Tuning an antibody Fv against an Amycolatopsis DUF6292 protein

The starting design is an antibody Fv that sits across the loops and one strand of a DUF6292 domain-containing protein from Amycolatopsis. All structures and binding outcomes here are computed predictions, not laboratory measurements.

Target sequence: MLTDPHSAAAKGLAQYLRLVARELGLDAAQGYYELDAPAGAYLDLQRRLAAFPTRNTALVWDEEHGWAVGVDSHSGLSLVVLSHLGERVLPPPEAVAAFVEAIFNGRWPGQARPSRLRRADAEDGLDAELAAYARVPVGHGRSEPVPA

Starting design: VH: EVQLQESGPSLVKPSQTLSLTCSVTGDSITKDYWSWIRKFPGNKLEYMGYIDFDGETNYHPSLKSRISITRDTSKNQHYLQLSSVTTEDTATYYCANLEDFYWGEGTLVTVSA VL: DIVLTQSPATLSVTPGDSVSLSCRASQSVRILLHWYQQKSHESPRLLIKYADQRESGIPSRFSGSGSGTDFTLSINSVETEDFGMYFCQQALTLPTTFGGGTKLEIK

Predicted structure:
Amino acid sequence: MLTDPHSAAAKGLAQYLRLVARELGLDAAQGYYELDAPAGAYLDLQRRLAAFPTRNTALVWDEEHGWAVGVDSHSGLSLVVLSHLGERVLPPPEAVAAFVEAIFNGRWPGQARPSRLRRADAEDGLDAELAAYARVPVGHGRSEPVPA
Amino acid sequence: EVQLQESGPSLVKPSQTLSLTCSVTGDSITKDYWSWIRKFPGNKLEYMGYIDFDGETNYHPSLKSRISITRDTSKNQHYLQLSSVTTEDTATYYCANLEDFYWGEGTLVTVSA
Amino acid sequence: DIVLTQSPATLSVTPGDSVSLSCRASQSVRILLHWYQQKSHESPRLLIKYADQRESGIPSRFSGSGSGTDFTLSINSVETEDFGMYFCQQALTLPTTFGGGTKLEIK
Repeated sequence: MLTDPHSAAAKGLAQYLRLVARELGLDAAQGYYELDAPAGAYLDLQRRLAAFPTRNTALVWDEEHGWAVGVDSHSGLSLVVLSHLGERVLPPPEAVAAFVEAIFNGRWPGQARPSRLRRADAEDGLDAELAAYARVPVGHGRSEPVPA
Repeated sequence: EVQLQESGPSLVKPSQTLSLTCSVTGDSITKDYWSWIRKFPGNKLEYMGYIDFDGETNYHPSLKSRISITRDTSKNQHYLQLSSVTTEDTATYYCANLEDFYWGEGTLVTVSA
Repeated sequence: DIVLTQSPATLSVTPGDSVSLSCRASQSVRILLHWYQQKSHESPRLLIKYADQRESGIPSRFSGSGSGTDFTLSINSVETEDFGMYFCQQALTLPTTFGGGTKLEIK
């Protein structure tokens, strides 16, 4: 269960986020995740879109809606979500990177509005899929995302 | 409260350079980005470009050869220059912050022989 | 450039009528569409940001809807102070672009 920080699924989530950061050429230590239901994650993309020159761009995930790209609001209190990847809550890391790169290349894949892909309490195999990521080698000395 | 005020000549001759100043109060121009927009007779609005907090610019492609946006951080002002104007450049010119939705009052510039 | 087509060009109404103004984009702008009102001799005033978020201080009779390419500004029970020009703006892709406007005039 993701609410247990010592579970294989929670360790798998941290590892999955490391792999996503690696595909993006980013330091996973700049990301955060939270295991409360619904579980969520945040990764600073360290790049800016030309249309939002003063706003940080972020890649966010939650276990119900999957991945999305957004920009910080003017006040910094919320995220303006620009595109939701959709389809799967846990796509391969390379698919997440392709989604992000398409947006920075001026293409807008994904959906304008969020879709609930699953409920946080669903028994749909997400925990097992995450647990499998806990055993994926990523190389020694790699940064890890910071738990909230 | 952030306020923007455009100033500059209201009449410019064809082939000359249109030069306008935007004075910003209530915020530092180094903390945000600042745009120029113009409104033609007939109510058509056109984005012209911006200058960001680092002094980097983005220009509308159709104006790229004629436009310059610069700033003076000590005066908290930014400037528009549009070269080689024609009568088709007659418009009301606004400075604005389009992320925070602040607009200046606008200044009409007429280009006539 | 993304072209925004507003319709109708002019809308003549009696106070108390409810109206809808259309903005159609030549390609998806997601939710990055803003609505402005501009009265004579005034600067544009933001009404709705991000398709459906009413700006603080804007009366509740104004609302926005839509995503992608088709957007609507609705004014429920028009008041005499509402006459003027209404513009949409897409903010997803540079250059940012504006619609041609809808003139709301009191019949």

Residues are numbered sequentially along each chain, not by an antibody scheme. Heavy Y33, Y50 and F53 gather around target P53 and T54, while heavy E99 and D100 form salt bridges with target R55. Light R30 reaches between target L82 and the stretch from W108 to A112, and light D52 pairs with target R113. Light L32, L92 and L94 add nonpolar contacts. Each mutant is made from, and compared with, the best design so far, called the incumbent.

1. How does heavy Y33F with light I31E fare against the incumbent? Result: It is predicted to fare far worse. Heavy Y33 rests on target P53 and T54, and light I31 on target R113. The mutations remove a hydroxyl from one and put a charge at the other, but the mutant has no reliable pose, and neither can be singled out.

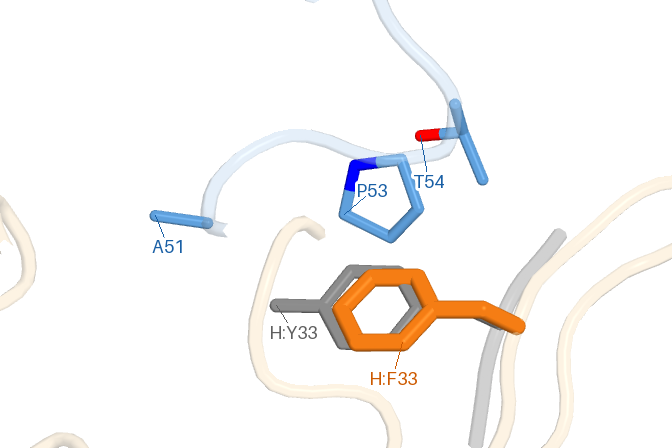
Heavy Y33F, with the old side chain gray, the new one orange and target A51, P53 and T54 blue. In every panel, a dashed line is a polar contact in that particular model; the description keeps to bonds found in a majority of the models.

2. How does predicted affinity change with light L94I? Result: It falls. The leucine lies against target A50 and A51. Isoleucine branches closer to the backbone and may fit these small residues less well, though the model cannot place the mutant with confidence.

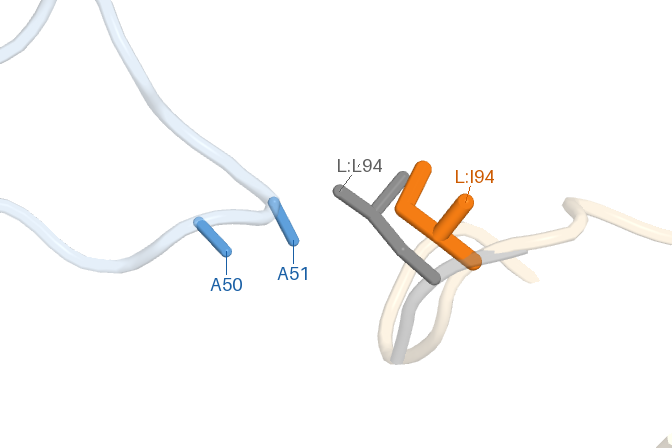
Light L94I beside target A50 and A51.

3. Does heavy D100Y with light L32D bring stronger binding? Result: No, predicted binding weakens greatly. Heavy D100 pairs with target R55 and touches H74, while light L32 covers target F52 and L82. Losing a salt bridge or pressing a carboxylate against nonpolar groups could each be costly, but no dependable pose shows what happens.

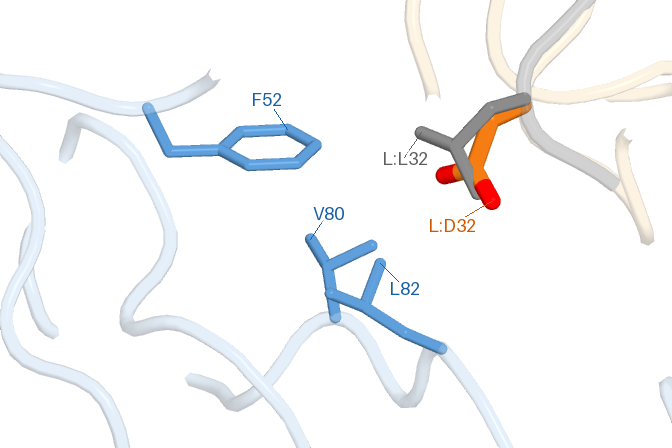
Light L32D, overlaid on the earlier design's pose, with target F52, V80 and L82.

4. Can heavy Y50N out-bind the incumbent? Result: No, it is predicted to fall short. The tyrosine hydrogen-bonds to the backbone of target A50 and leans on target P53. Asparagine is probably too short to do both, although the mutant's placement is uncertain.

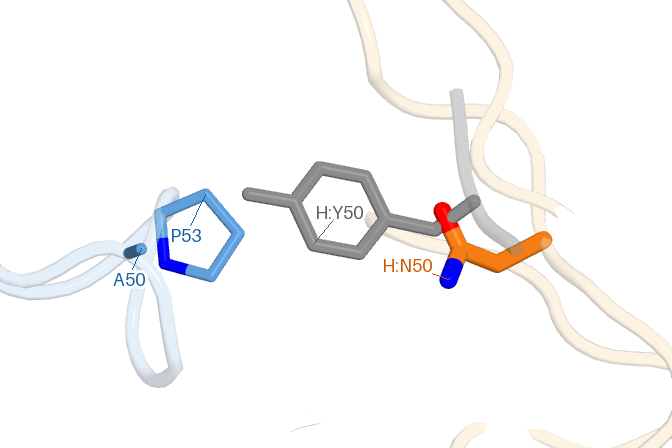
Heavy Y50N near target A50 and P53.

5. What does light R30Q do to binding strength? Result: Computed strength increases greatly, and this mutant becomes the incumbent. Arginine hydrogen-bonds to target S83 and the backbone of target L82, W108, G110 and Q111. Glutamine keeps the bonds to L82 and S83, still lies against W108 and A112, and now also nestles against L82. A shorter, neutral side chain may be cheaper to bury here, outweighing the lost hydrogen bonds.

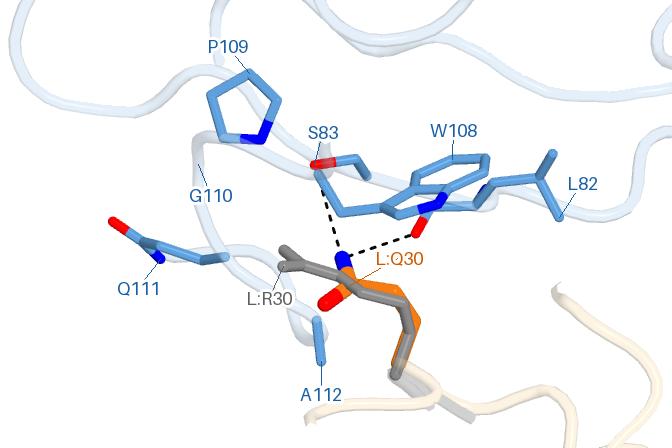
Light R30Q among target L82, S83 and W108 through A112.

6. How does light L92N fare against the incumbent? Result: It fares far worse in the prediction. Leucine lies against target W108, and a polar amide is plausibly a poor partner for that broad ring. No trustworthy pose emerges to confirm this.

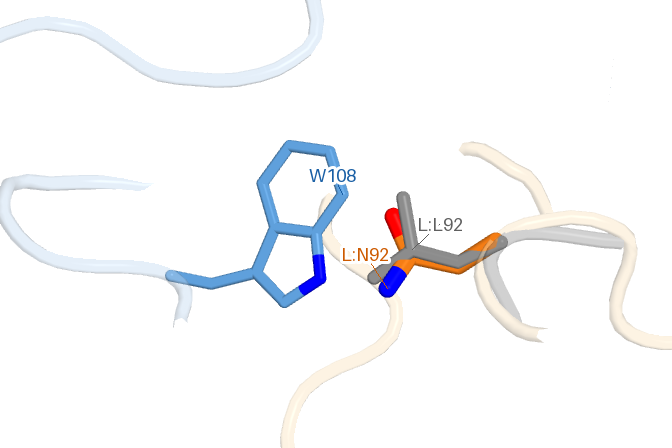
Light L92N, overlaid on the earlier design's pose, with target W108.

7. What happens to predicted affinity with heavy Y33S and light D52K? Result: It falls. Serine only grazes target P53 and T54, and lysine gives up the salt bridge to target R113. Light I31 and G66 also lose hold of R113, while heavy E99 shifts its packing from target R55 to F52 and P53. Both the missing ring and charge repulsion may contribute.

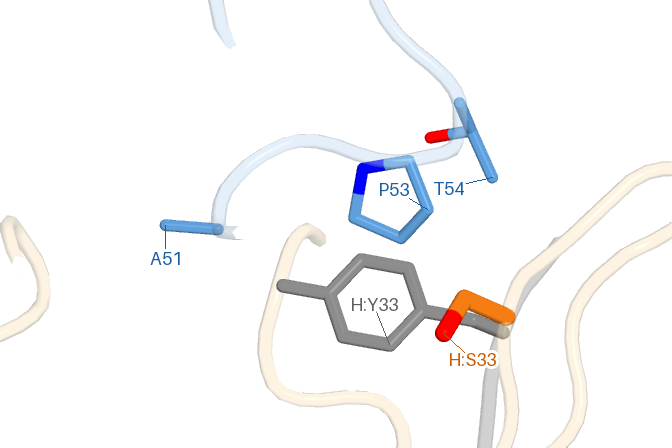
Heavy Y33S beside target A51, P53 and T54.

8. Does light L94M strengthen binding? Result: No, modelled binding weakens. Methionine touches target A50 and A51 as leucine does, and heavy D100 even regains a salt bridge with target R55, so the contacts do not explain the decline.

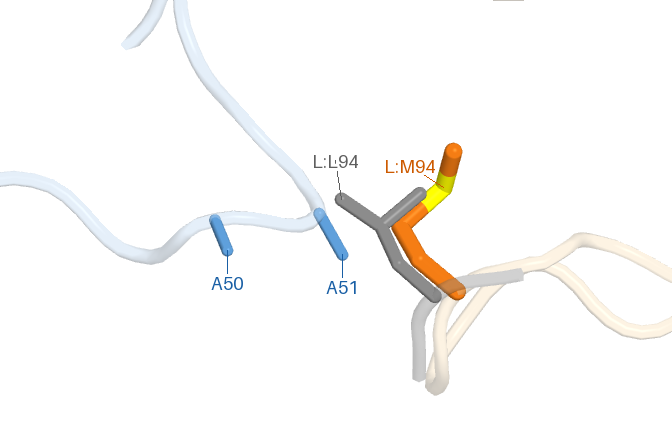
Light L94M near target A50 and A51.

9. Can light D52Y out-bind the incumbent? Result: No, it is predicted to fall far short. Aspartate offers target R113 a compact negative partner, whereas tyrosine is bulky and neutral. The lost salt bridge is a likely cause, though the mutant cannot be placed reliably.

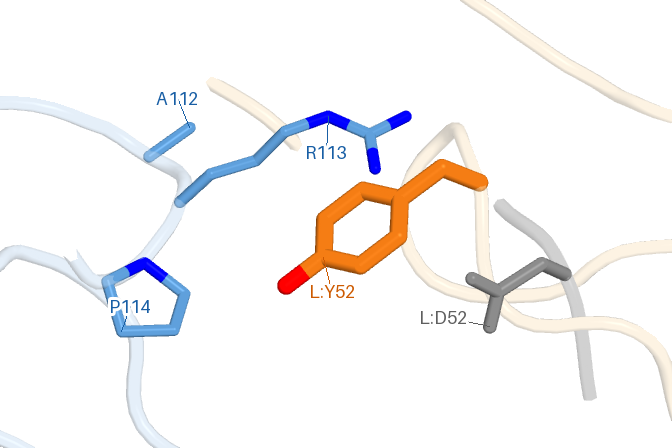
Light D52Y with target A112, R113 and P114.

10. What is the impact of light D52Y together with light A91F? Result: Predicted binding strength decreases sharply. Light A91 only brushes target A51 and F52, and enlarging it does not make up for replacing the aspartate that pairs with target R113. The pose is again uncertain, and the effect of A91F alone is unknown.

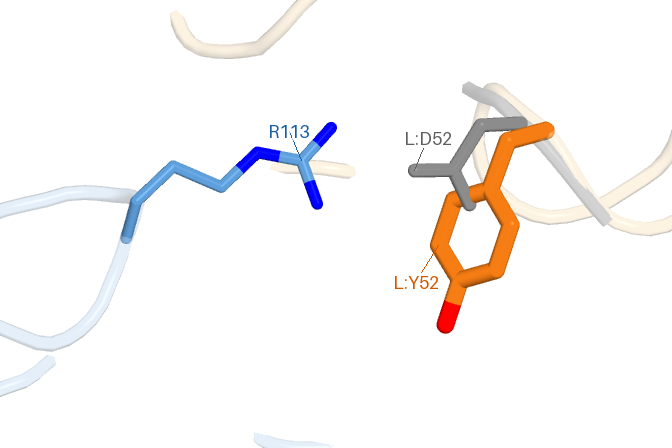
Light D52Y, overlaid on the earlier design's pose, with target R113.

11. How does heavy D32G with heavy D100S fare? Result: It is predicted to fare better, and both mutations join light R30Q in the incumbent. Beforehand, both aspartates hydrogen-bond to target H74. Afterwards, glycine just skims target T54, serine has no lasting contact, and heavy E99 no longer rests against target R55. These losses do not explain the gain, though shedding charge may lower the cost of displacing water.

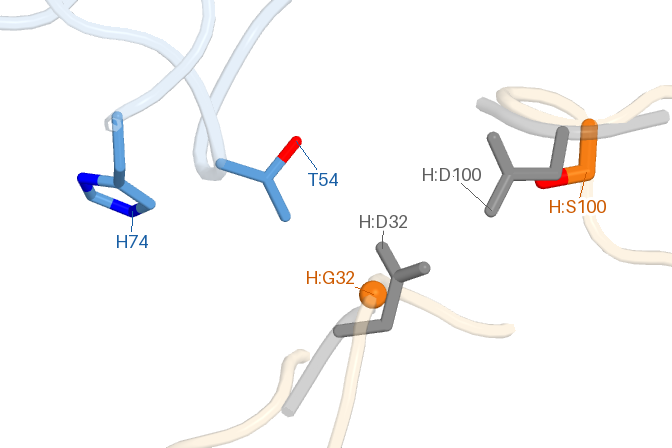
Heavy D32G and D100S with target T54 and H74.

12. How does predicted affinity respond to heavy G32D with light Q30R? Result: It falls steeply. Both mutations restore starting residues. The aspartate only grazes target T54 and H74, while the arginine recovers its backbone hydrogen bonds to target W108 and G110 but loses glutamine's packing against L82. This agrees with mutant 5, although the aspartate may share the blame.

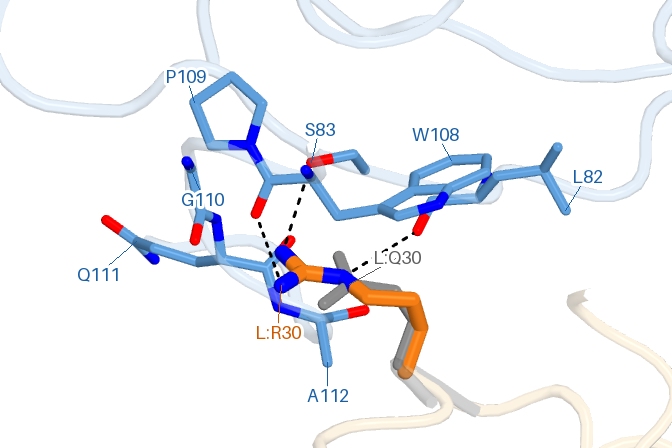
Light Q30R among target L82, S83 and W108 through A112.

13. Do heavy F53E and light L92M bring stronger binding? Result: No, computed binding weakens greatly. The new side chains still meet target T54 and W108, respectively. Light Q30 trades its backbone bond with target L82 for one with A112, light S67 leaves target R113, and heavy E99 returns to target R55. The new charge or the shifted light chain contacts could be responsible.

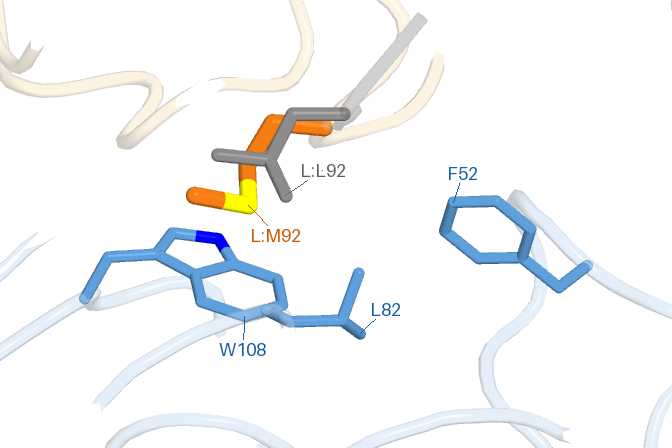
Light L92M with target F52, L82 and W108.

14. Can light L92T out-bind the incumbent? Result: No, it falls far short in the model. Threonine still touches target W108, so no lost contact accounts for the drop. As with asparagine, a smaller and more polar side chain may cover the ring less well.

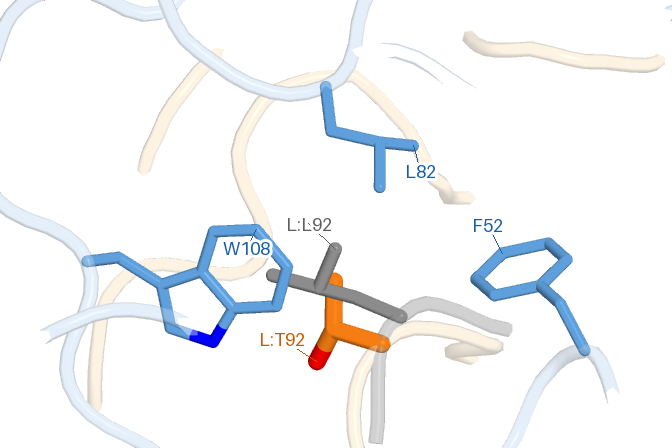
Light L92T beside target F52, L82 and W108.

15. How does heavy F53W affect binding strength? Result: Predicted strength decreases greatly. Tryptophan keeps the contact with target T54 and adds P53, and heavy E99 now touches target H74. The added contacts leave the drop unexplained, though the larger ring may be awkward to accommodate.

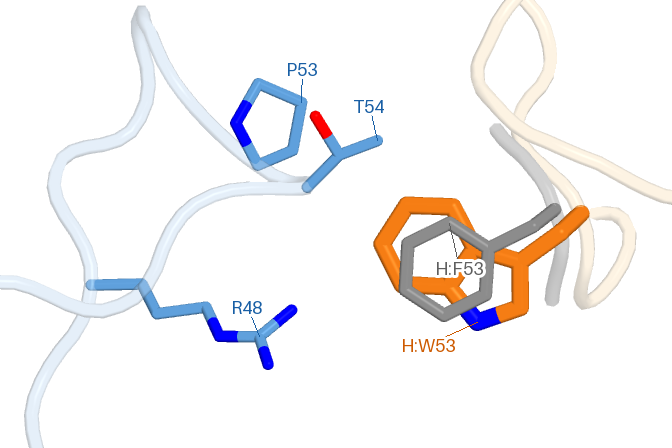
Heavy F53W near target R48, P53 and T54.

16. How does light L32V fare against the incumbent? Result: It is predicted to fare better and is kept. Leucine touches target F52 and L82, whereas valine touches only F52. The smaller side chain stays nonpolar and may relieve crowding around L82, which light Q30 also contacts.

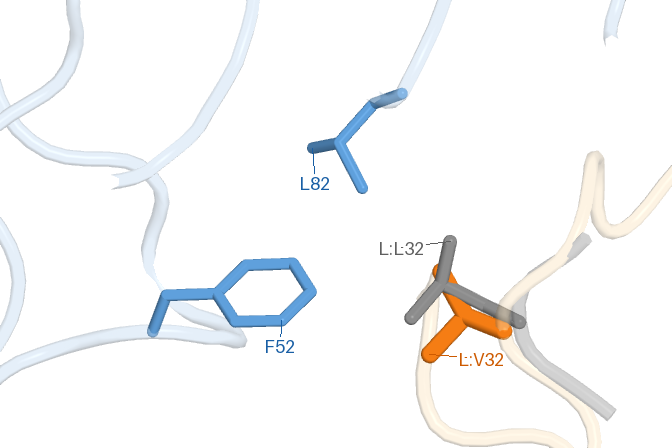
Light L32V with target F52 and L82.

The best design overall carries heavy D32G and D100S with light R30Q and L32V. It is predicted to bind far better than the start, with a confidently modelled interface.

Final design: VH: EVQLQESGPSLVKPSQTLSLTCSVTGDSITKGYWSWIRKFPGNKLEYMGYIDFDGETNYHPSLKSRISITRDTSKNQHYLQLSSVTTEDTATYYCANLESFYWGEGTLVTVSA VL: DIVLTQSPATLSVTPGDSVSLSCRASQSVQIVLHWYQQKSHESPRLLIKYADQRESGIPSRFSGSGSGTDFTLSINSVETEDFGMYFCQQALTLPTTFGGGTKLEIK

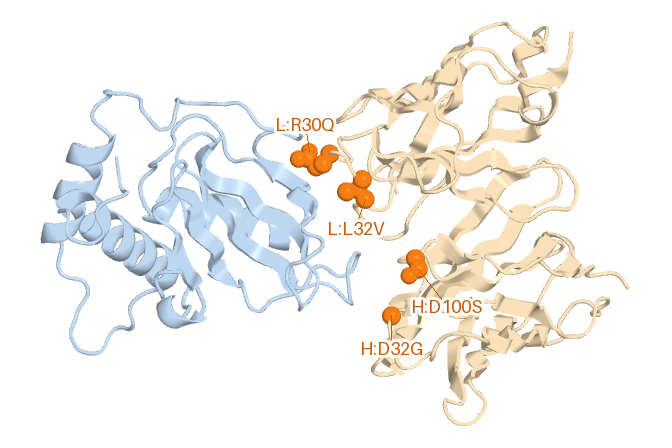
The final complex, with the target pale blue, the binder pale orange and side chains that differ from the start as orange spheres.

What does this target want from a binder? On the light chain, the predictions favor a neutral amide at position 30, hydrogen-bonding to target S83 and the L82 backbone, and aspartate at 52, pairing with target R113 alongside light I31, G66 and S67. They also favor aliphatic side chains of particular shapes: light V32 on target F52, light L92 on target L82 and W108, and light L94 on target A50 and A51.

On the heavy chain, they favor keeping the aromatic Y33, Y50 and F53 around target P53 and T54, though Y33 is only changed alongside other mutations. Small neutral residues at heavy 32 and 100 are favored as a pair.

The predictions argue against arginine at light 30, removing the acid at light 52, polar residues at light 92, even close relatives of leucine at light 94, shortening heavy Y50 and enlarging heavy F53. Extra contacts alone are a poor guide, since each predicted improvement comes with smaller side chains that give some up.